User: The target is the small subunit of bacterial exodeoxyribonuclease VII. Where does this 92-residue minibinder sit on it?

Target: MSEKKMTYTKAMAELQDIVSHIEKADIDVDILADKVKRAIFLIKFCREKLYATDKEIKKVLSEIEEMSEQQNKVKDNEP

Starting binder: MSEAERELEEIKERLKGVENKLPIEKEDELRRMKEEGVSPEAREEAEEEIEEIIELIREAIEAIEEDMEVLEEEGLEDVEELIEEVIEEEKS

Structure prediction before any mutation:
């Protein structure tokens, strides 16, 4: 069990909790500012994770496509 | 259209709702403070703090709307190193 590792799932869950708090709470300047600053960090973290994951997936797909292209010249009978 | 992208879009819409409501709640809170006898100076400081919170919410919305290229330029961290390595492989 990771003790300090933040994952996309944990970050998103915390972000959703913060947004719910912001939506329902009366204005409490000290608490609200801290919550929103945390939300900004979590949003950027989630966005960076999605971008990195998307790039990794596209890299893998490109590698598979290149390998298939090299093999495909031999396996021309596939649909 | 990943499920994660949909989750962020929902967060953005909810934050936009908050952005629309906060100016109204700001005026209500300032009115309440005046009725309670809070000094004009303290009310003015509270107003400025609430306006800063509204700006922070706009930043949160913009962070979700940010282009991937802009994120890449601003994020000179571990993520950028990984991305650069992938880009160089695509060039060869």
């Amino acid at each position: 069990m990771s003790e300090k590792k933040m994952t996309y799932t944990k970050a998103m869950a915390e972000l959703q909790d913060i947004v719910s708090h912001i939506e329902k709470a009366d204005i409490d300047v000290d608490i609200l500012a801290d919550k929103v600053k945390r939300a900004i960090f979590l949003i950027k973290f989630c966005r960076e994770k999605l971008y990195a994951t998307d790039k990794e997936i596209k890299k893998v797909l490109s590698e598979i496509e290149e390998m298939s292209e090299q093999q495909n010249k031999v396996k021309d009978n596939e649909p | 259209m990943s499920e994660a992208e949909r989750e962020l879009e929902e967060i953005k819409e909810r934050l936009k709702g908050v952005e629309n409501k906060l100016p109204i709640e700001k005026e209500d809170e300032l009115r309440r403070m005046k009725e309670e006898g809070v000094s004009p100076e303290a009310r003015e400081e509270a107003e400025e703090e609430i306006e800063e919170i509204i700006e922070l919410i706009r930043e949160a919305i913009e962070a979700i709307e940010e282009d991937m290229e802009v994120l890449e330029e601003e994020g000179l961290e571990d993520v950028e190193e990984l991305i650069e390595e992938v880009i160089e492989e695509e060039k060869s």

Reply: It lies along a mostly helical, largely hydrophobic surface. Binder helix 1 runs from target Y8 to the loop residue I27, and helix 2 from target V29 to Y51. Every structure and effect described here comes from prediction, with nothing measured in a lab.

User: What happens with E7K, E49L and E66L?

Reply: In helix 1, E7 hydrogen-bonds to target Y8 and touches M12. In helix 2, E49 meets target V29, and E66 has a backbone hydrogen bond with target R47. The mutant is computed to be unfavorable. It docks differently, with no lasting contact from the new residues, and the start remains the incumbent, the design each mutant is made from.

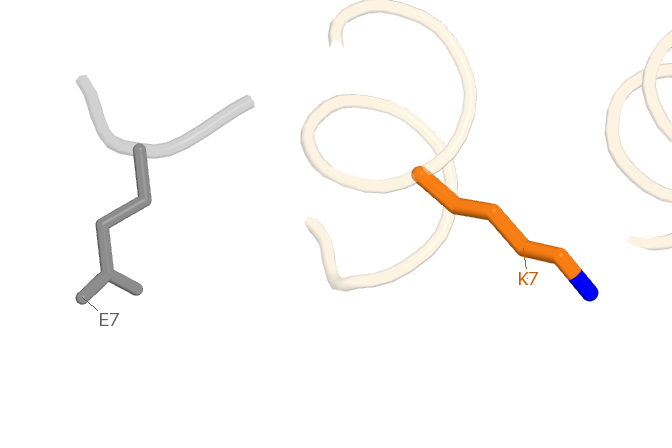
E7K, with no target residue near enough to draw; close-ups show old side chains gray, new ones orange and target residues blue. Here and below, any dashes link polar atoms that lie close in one sampled model; a bond that most other predictions lack is treated as absent in the text.

User: How about R14F, I64M and E66L?

Reply: R14 in helix 1 lies against target V19, hydrogen-bonds to S20 and forms a salt bridge with E23. Binder I64 and E66 meet target I43 and R47. The modelled interaction gets much weaker, and no reliable placement emerges. Phenylalanine cannot make arginine's polar bonds, which may contribute.

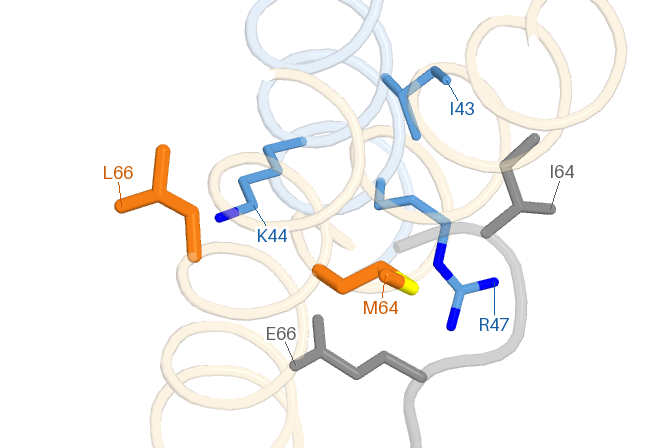
I64M and E66L beside target I43, K44 and R47.

User: And E25D, I50V and I57V?

Reply: E25 in helix 1 touches target I27. In helix 2, I50 meets target I27 and V29, and I57 meets target V36. Shortening all three is expected to hurt. The binder shifts, D25 loses contact, and the valines only graze the target, suggesting that this region needs longer side chains.

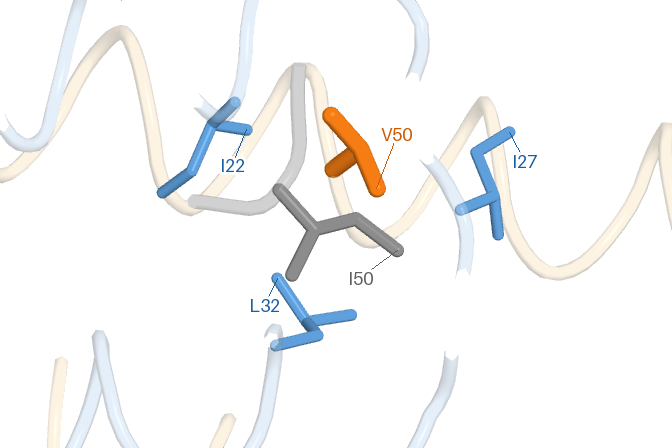
I50V with target I22, I27 and L32.

User: What do E29Q, E77L and I83E do?

Reply: E29 in helix 1 brushes target I27, while E77 in a loop and I83 in helix 3 have no stable target partner. The modelled interaction is about unchanged, so the incumbent stays. Those positions remain peripheral. In a shifted pose, binder E66 gains a salt bridge to target R47 while binder E7 loses its bond to target Y8, so gains and losses may cancel.

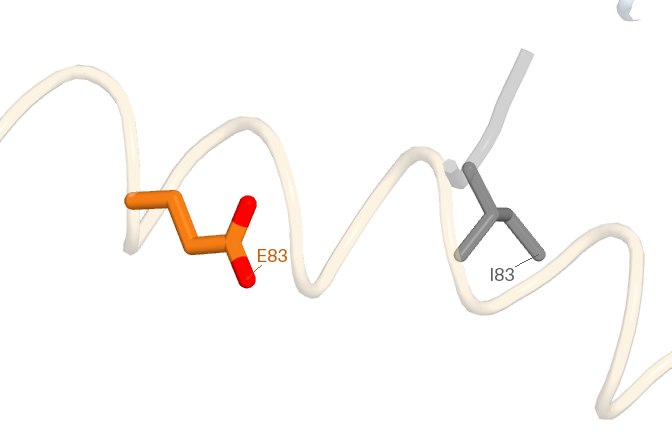
I83E, with no target residue within drawing range.

User: What about I11L, E72T and I87L?

Reply: I11 in helix 1 nestles against target L15, Q16 and V19. Binder E72 skims target Y51, and I87 in helix 3 has no lasting contact. This is expected to be a weaker binder. It adopts another pose with all three positions disengaged, perhaps because leucine's different branching fits poorly at 11.

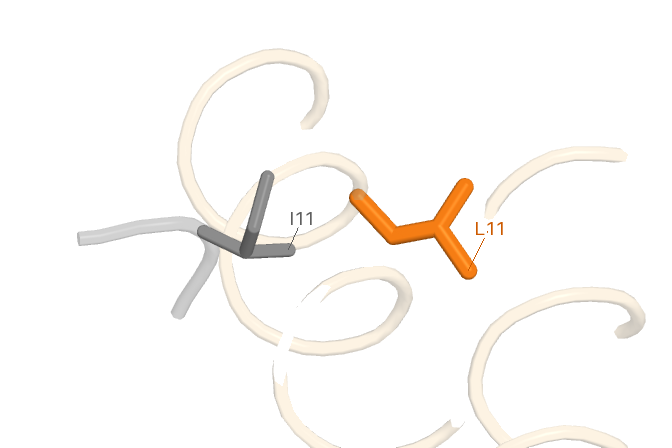
I11L, with no target residue close enough to show.

User: Suppose the mutations are A4M, E49L and L71W.

Reply: A4, early in helix 1, contacts target Y8 and L50. Along helix 2, E49 touches target V29 and L71 touches target R47. The combination is computed to be strongly unfavorable. The binder cannot be placed with confidence; crowding from the larger methionine and tryptophan is one possible cause.

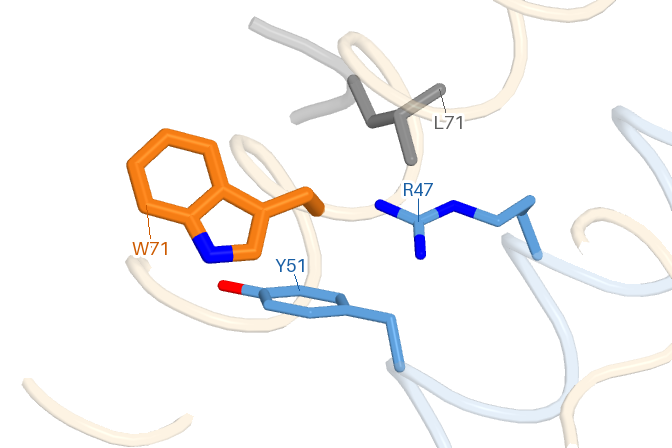
L71W near target R47 and Y51.

User: How do L8V, A63V and E66K fare?

Reply: L8 in helix 1 rests on target M12, while A63 and E66 in helix 2 meet target K44 and R47. The modelled interaction gets weaker. The binder docks another way, with V8 against target R47 and the other two out of contact. Lysine may be unwelcome beside that positive patch.

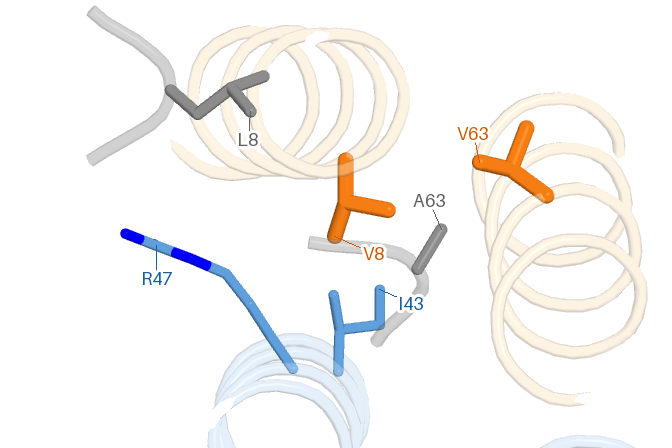
L8V and A63V with target I43 and R47.

User: And V18T, K26W and I83V?

Reply: In helix 1, V18 sits against target I22 and E23, and K26 grazes target I27. Binder I83 has no settled contact. These mutations are expected to hurt. In a different pose, T18 and W26 are disengaged and V83 reaches target I64. Threonine's hydroxyl may suit the nonpolar target I22 poorly.

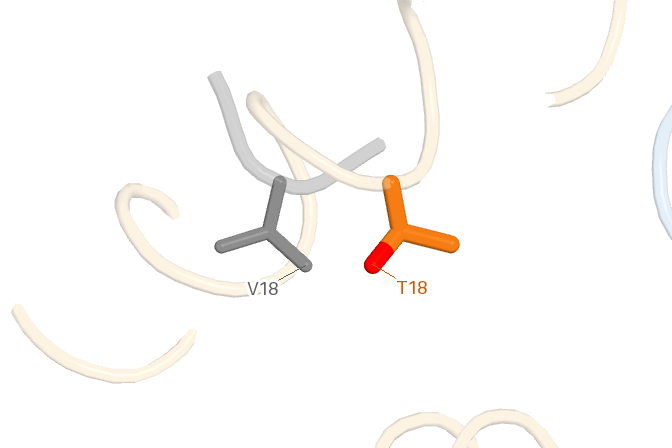
V18T, with no target residue near enough to appear.

User: What comes of L15K, E25D and L71R?

Reply: Binder L15, in helix 1, covers target V19, while binder E25 and L71 touch target I27 and R47. A much weaker binder is expected, with no dependable pose. Plausibly, lysine puts charge on a hydrophobic patch and arginine repels target R47.

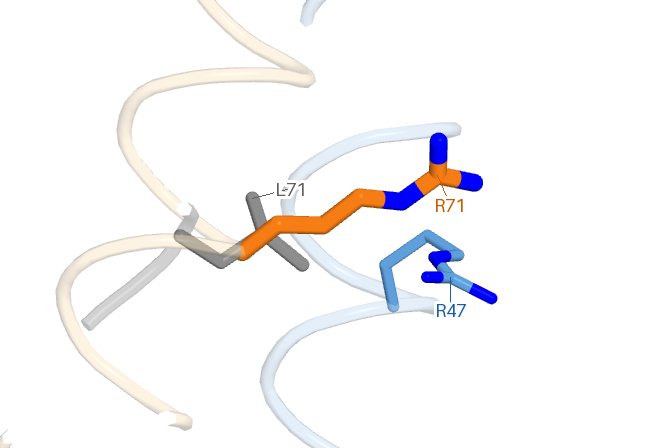
L71R next to target R47.

User: What about E25F, I57F and I87L?

Reply: E25 touches target I27, I57 touches target V36, and I87 has no regular partner. This mutant is computed to be favorable and becomes the incumbent. F25 spans target I27 and V29, F57 reaches target I22, L32 and V36, and L87 meets target A52. The pose shifts, adding a salt bridge from binder E59 to target K44 and giving up binder A4's packing. The rings probably cover the hydrophobic surface around the target's loop more fully, though no mutation can be credited alone.

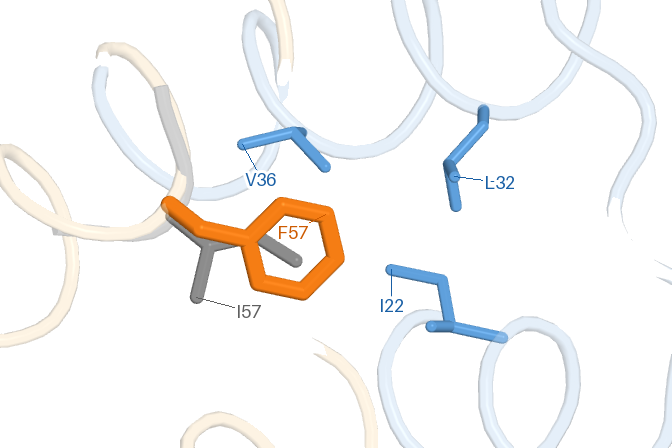
I57F among target I22, L32 and V36.

User: On that background, what do L15V, E74D and E80Y do?

Reply: Binder L15 covers target V19. E74 in helix 2 forms a salt bridge with target K58 beside D54, and E80 in helix 3 leans on target Y8. The modelled interaction gets far weaker, leaving the placement uncertain. The shorter side chains at 15 and 74 may fail to reach their partners.

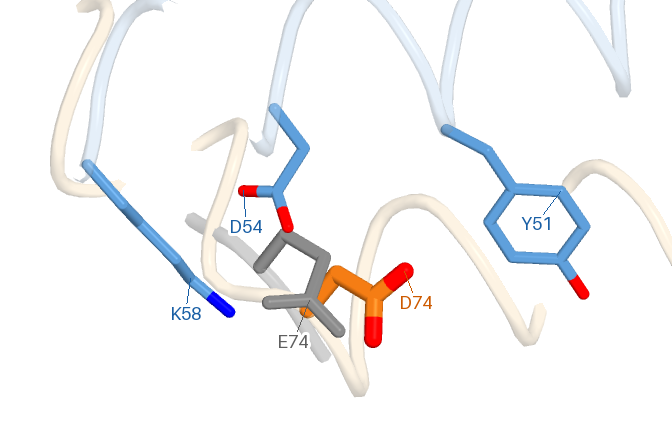
E74D with target Y51, D54 and K58.

User: And L22F, L56A and E74L?

Reply: L22 in helix 1 touches target I27, and L56 in helix 2 lies across target A33, V36, K37 and I40. E74 pairs with target K58 but sits near the like-charged D54. The set is expected to hurt badly, and no trustworthy pose results. Losing L56's broad packing and the salt bridge may outweigh any relief from repulsion.

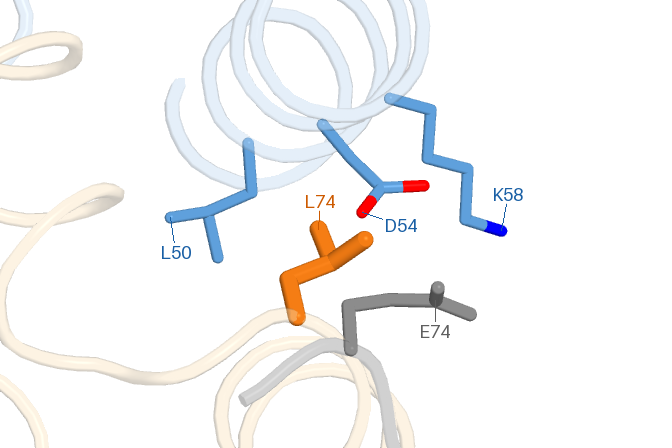
E74L beside target L50, D54 and K58.

User: How about D67N, V70F and E90N?

Reply: In helix 2, D67 forms a salt bridge with target R47, and V70 touches target L50 and Y51. E90 in helix 3 has no persistent contact. This is expected to be a much stronger binder, and it becomes the incumbent. N67 hydrogen-bonds to target R47 and the backbone of I43, F70 extends its packing to target D54, and N90 just brushes target E56. Asparagine can donate a hydrogen bond where aspartate cannot, and phenylalanine covers more surface; either or both could explain the gain.

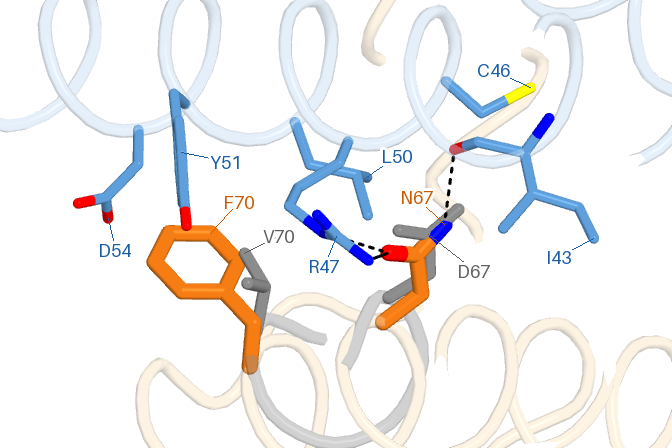
D67N and V70F with target I43, C46, R47, L50, Y51 and D54.

User: From there, what happens with E49R, E52R and F57T?

Reply: All lie in helix 2. E49 touches target V29 near the like-charged D30, E52 has no fixed partner, and F57 sits among target I22, L32 and V36. The mutant is computed to be highly unfavorable and has no convincing pose. Losing the ring may be responsible, but two charge reversals cloud the picture.

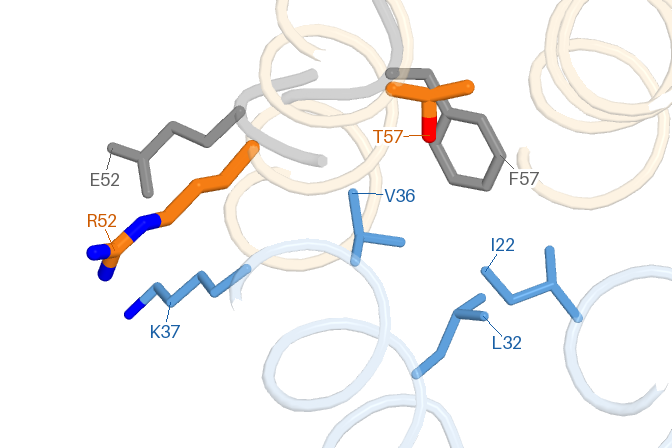
F57T and E52R with target I22, L32, V36 and K37.

User: What if F57T comes with K21R and I50Y?

Reply: K21 in helix 1 only skims target E23, as I50 does target V29, while F57 fills its hydrophobic patch. The modelled interaction gets much weaker. R21 bonds to the backbone of target E23 and Y50 rests on target V29, but T57 hardly reaches target V36, and binder F25 loses its packing. The new contacts apparently cannot replace those of the two phenylalanines.

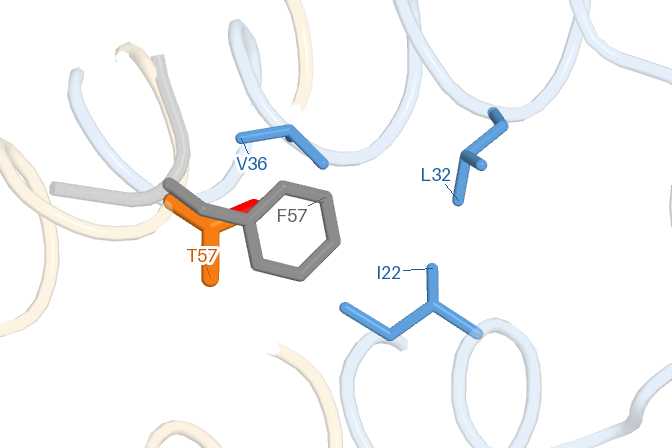
F57T facing target I22, L32 and V36.

User: What about R14K, L15H and E66R?

Reply: R14 bonds to target S20 and E23, binder L15 covers target V19, and E66 now forms a salt bridge with target R47. Together these are expected to hurt greatly, and the pose is unresolved. Likely reasons include a more polar residue over target V19 and a positive charge facing target R47.

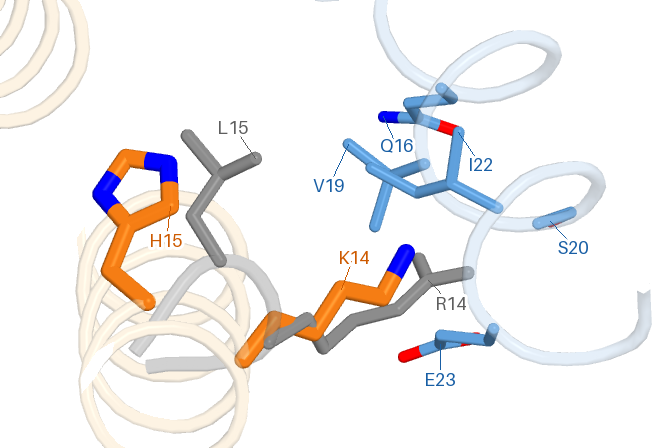
R14K and L15H with target Q16, V19, S20, I22 and E23.

User: And E7Q, K21R and F57T?

Reply: E7 touches target M12 and now hydrogen-bonds to Q16. K21 grazes target E23, and F57 contacts target I22, L32 and V36. A far weaker binder is expected. R21 again bonds to the target backbone, but Q7 and T57 make only glancing contact, and binder F25, L56 and A60 lose packing. Every mutant carrying F57T fares poorly, which implicates the lost ring without isolating it.

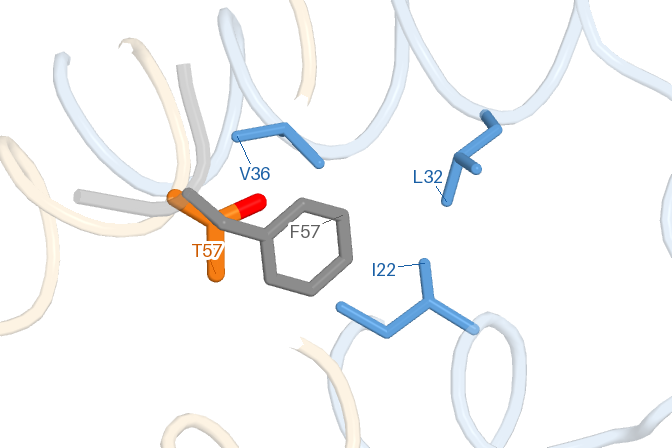
F57T alongside target I22, L32 and V36.

User: What do F70W, V79F and K91H do?

Reply: F70 lies on target L50, Y51 and D54. In helix 3, V79 meets target Y8 and L50, and K91 has no sustained contact. The result is computed to be very unfavorable. W70 loses target D54, F79 moves to target I57, and H91 stays unengaged. Binder A63 and E66 also lose contacts with target R47, so the added bulk may disturb neighboring packing.

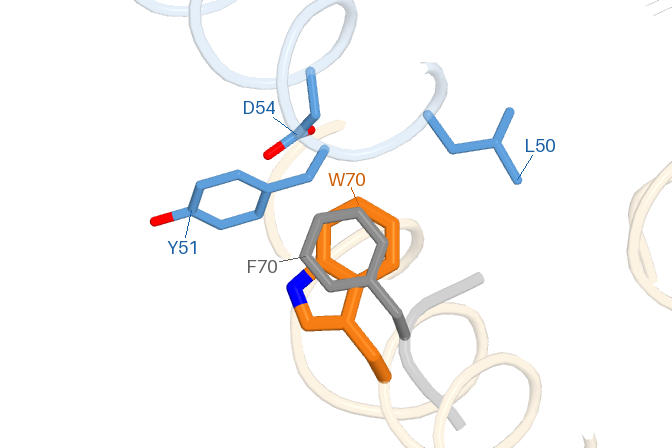
F70W with target L50, Y51 and D54.

User: Which design comes out best, and what does this target want?

Reply: The best carries E25F, I57F, D67N, V70F, I87L and E90N. It is expected to be a much stronger binder than the start, and its interface is confidently predicted.

Final binder: MSEAERELEEIKERLKGVENKLPIFKEDELRRMKEEGVSPEAREEAEEEIEEIIELFREAIEAIEENMEFLEEEGLEDVEELIEEVLEENKS

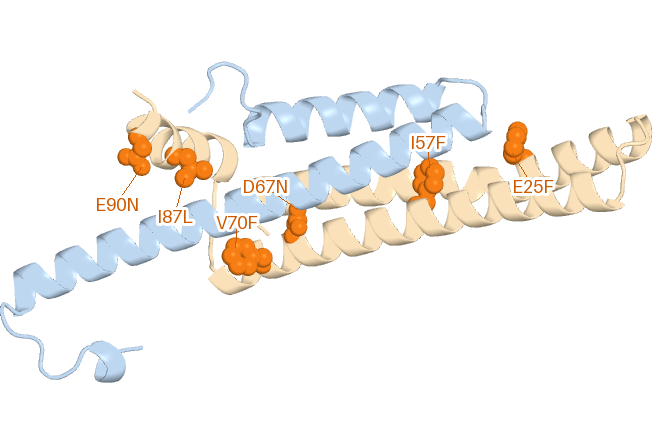
The whole final complex, with the target pale blue, the binder pale orange and side chains that differ from the start as orange spheres.

The predictions favor a long hydrophobic face edged with polar bonds, although the mutations come in groups, so each position's preference is an inference. On binder helix 1, they favor nonpolar I11, L15 and V18 along the target's first helix, with R14 bonding to target S20 and E23. Around the target's loop and the helix after it, they favor aromatic rings at binder 25 and 57, supported by L22, I53 and L56.

Farther along, target R47 suits an acid at binder 66 and an amide at 67, target L50 and Y51 suit phenylalanine at 70, and binder E59 and E74 pair with target K44 and K58. Helix 3 adds nonpolar packing through V79, I83 and L87.

The predictions argue against shrinking binder 15, 56 or 57, putting polar side chains at 15 or 18, placing positive charge opposite target R47, and enlarging 70 and 79 together beyond phenylalanine and valine.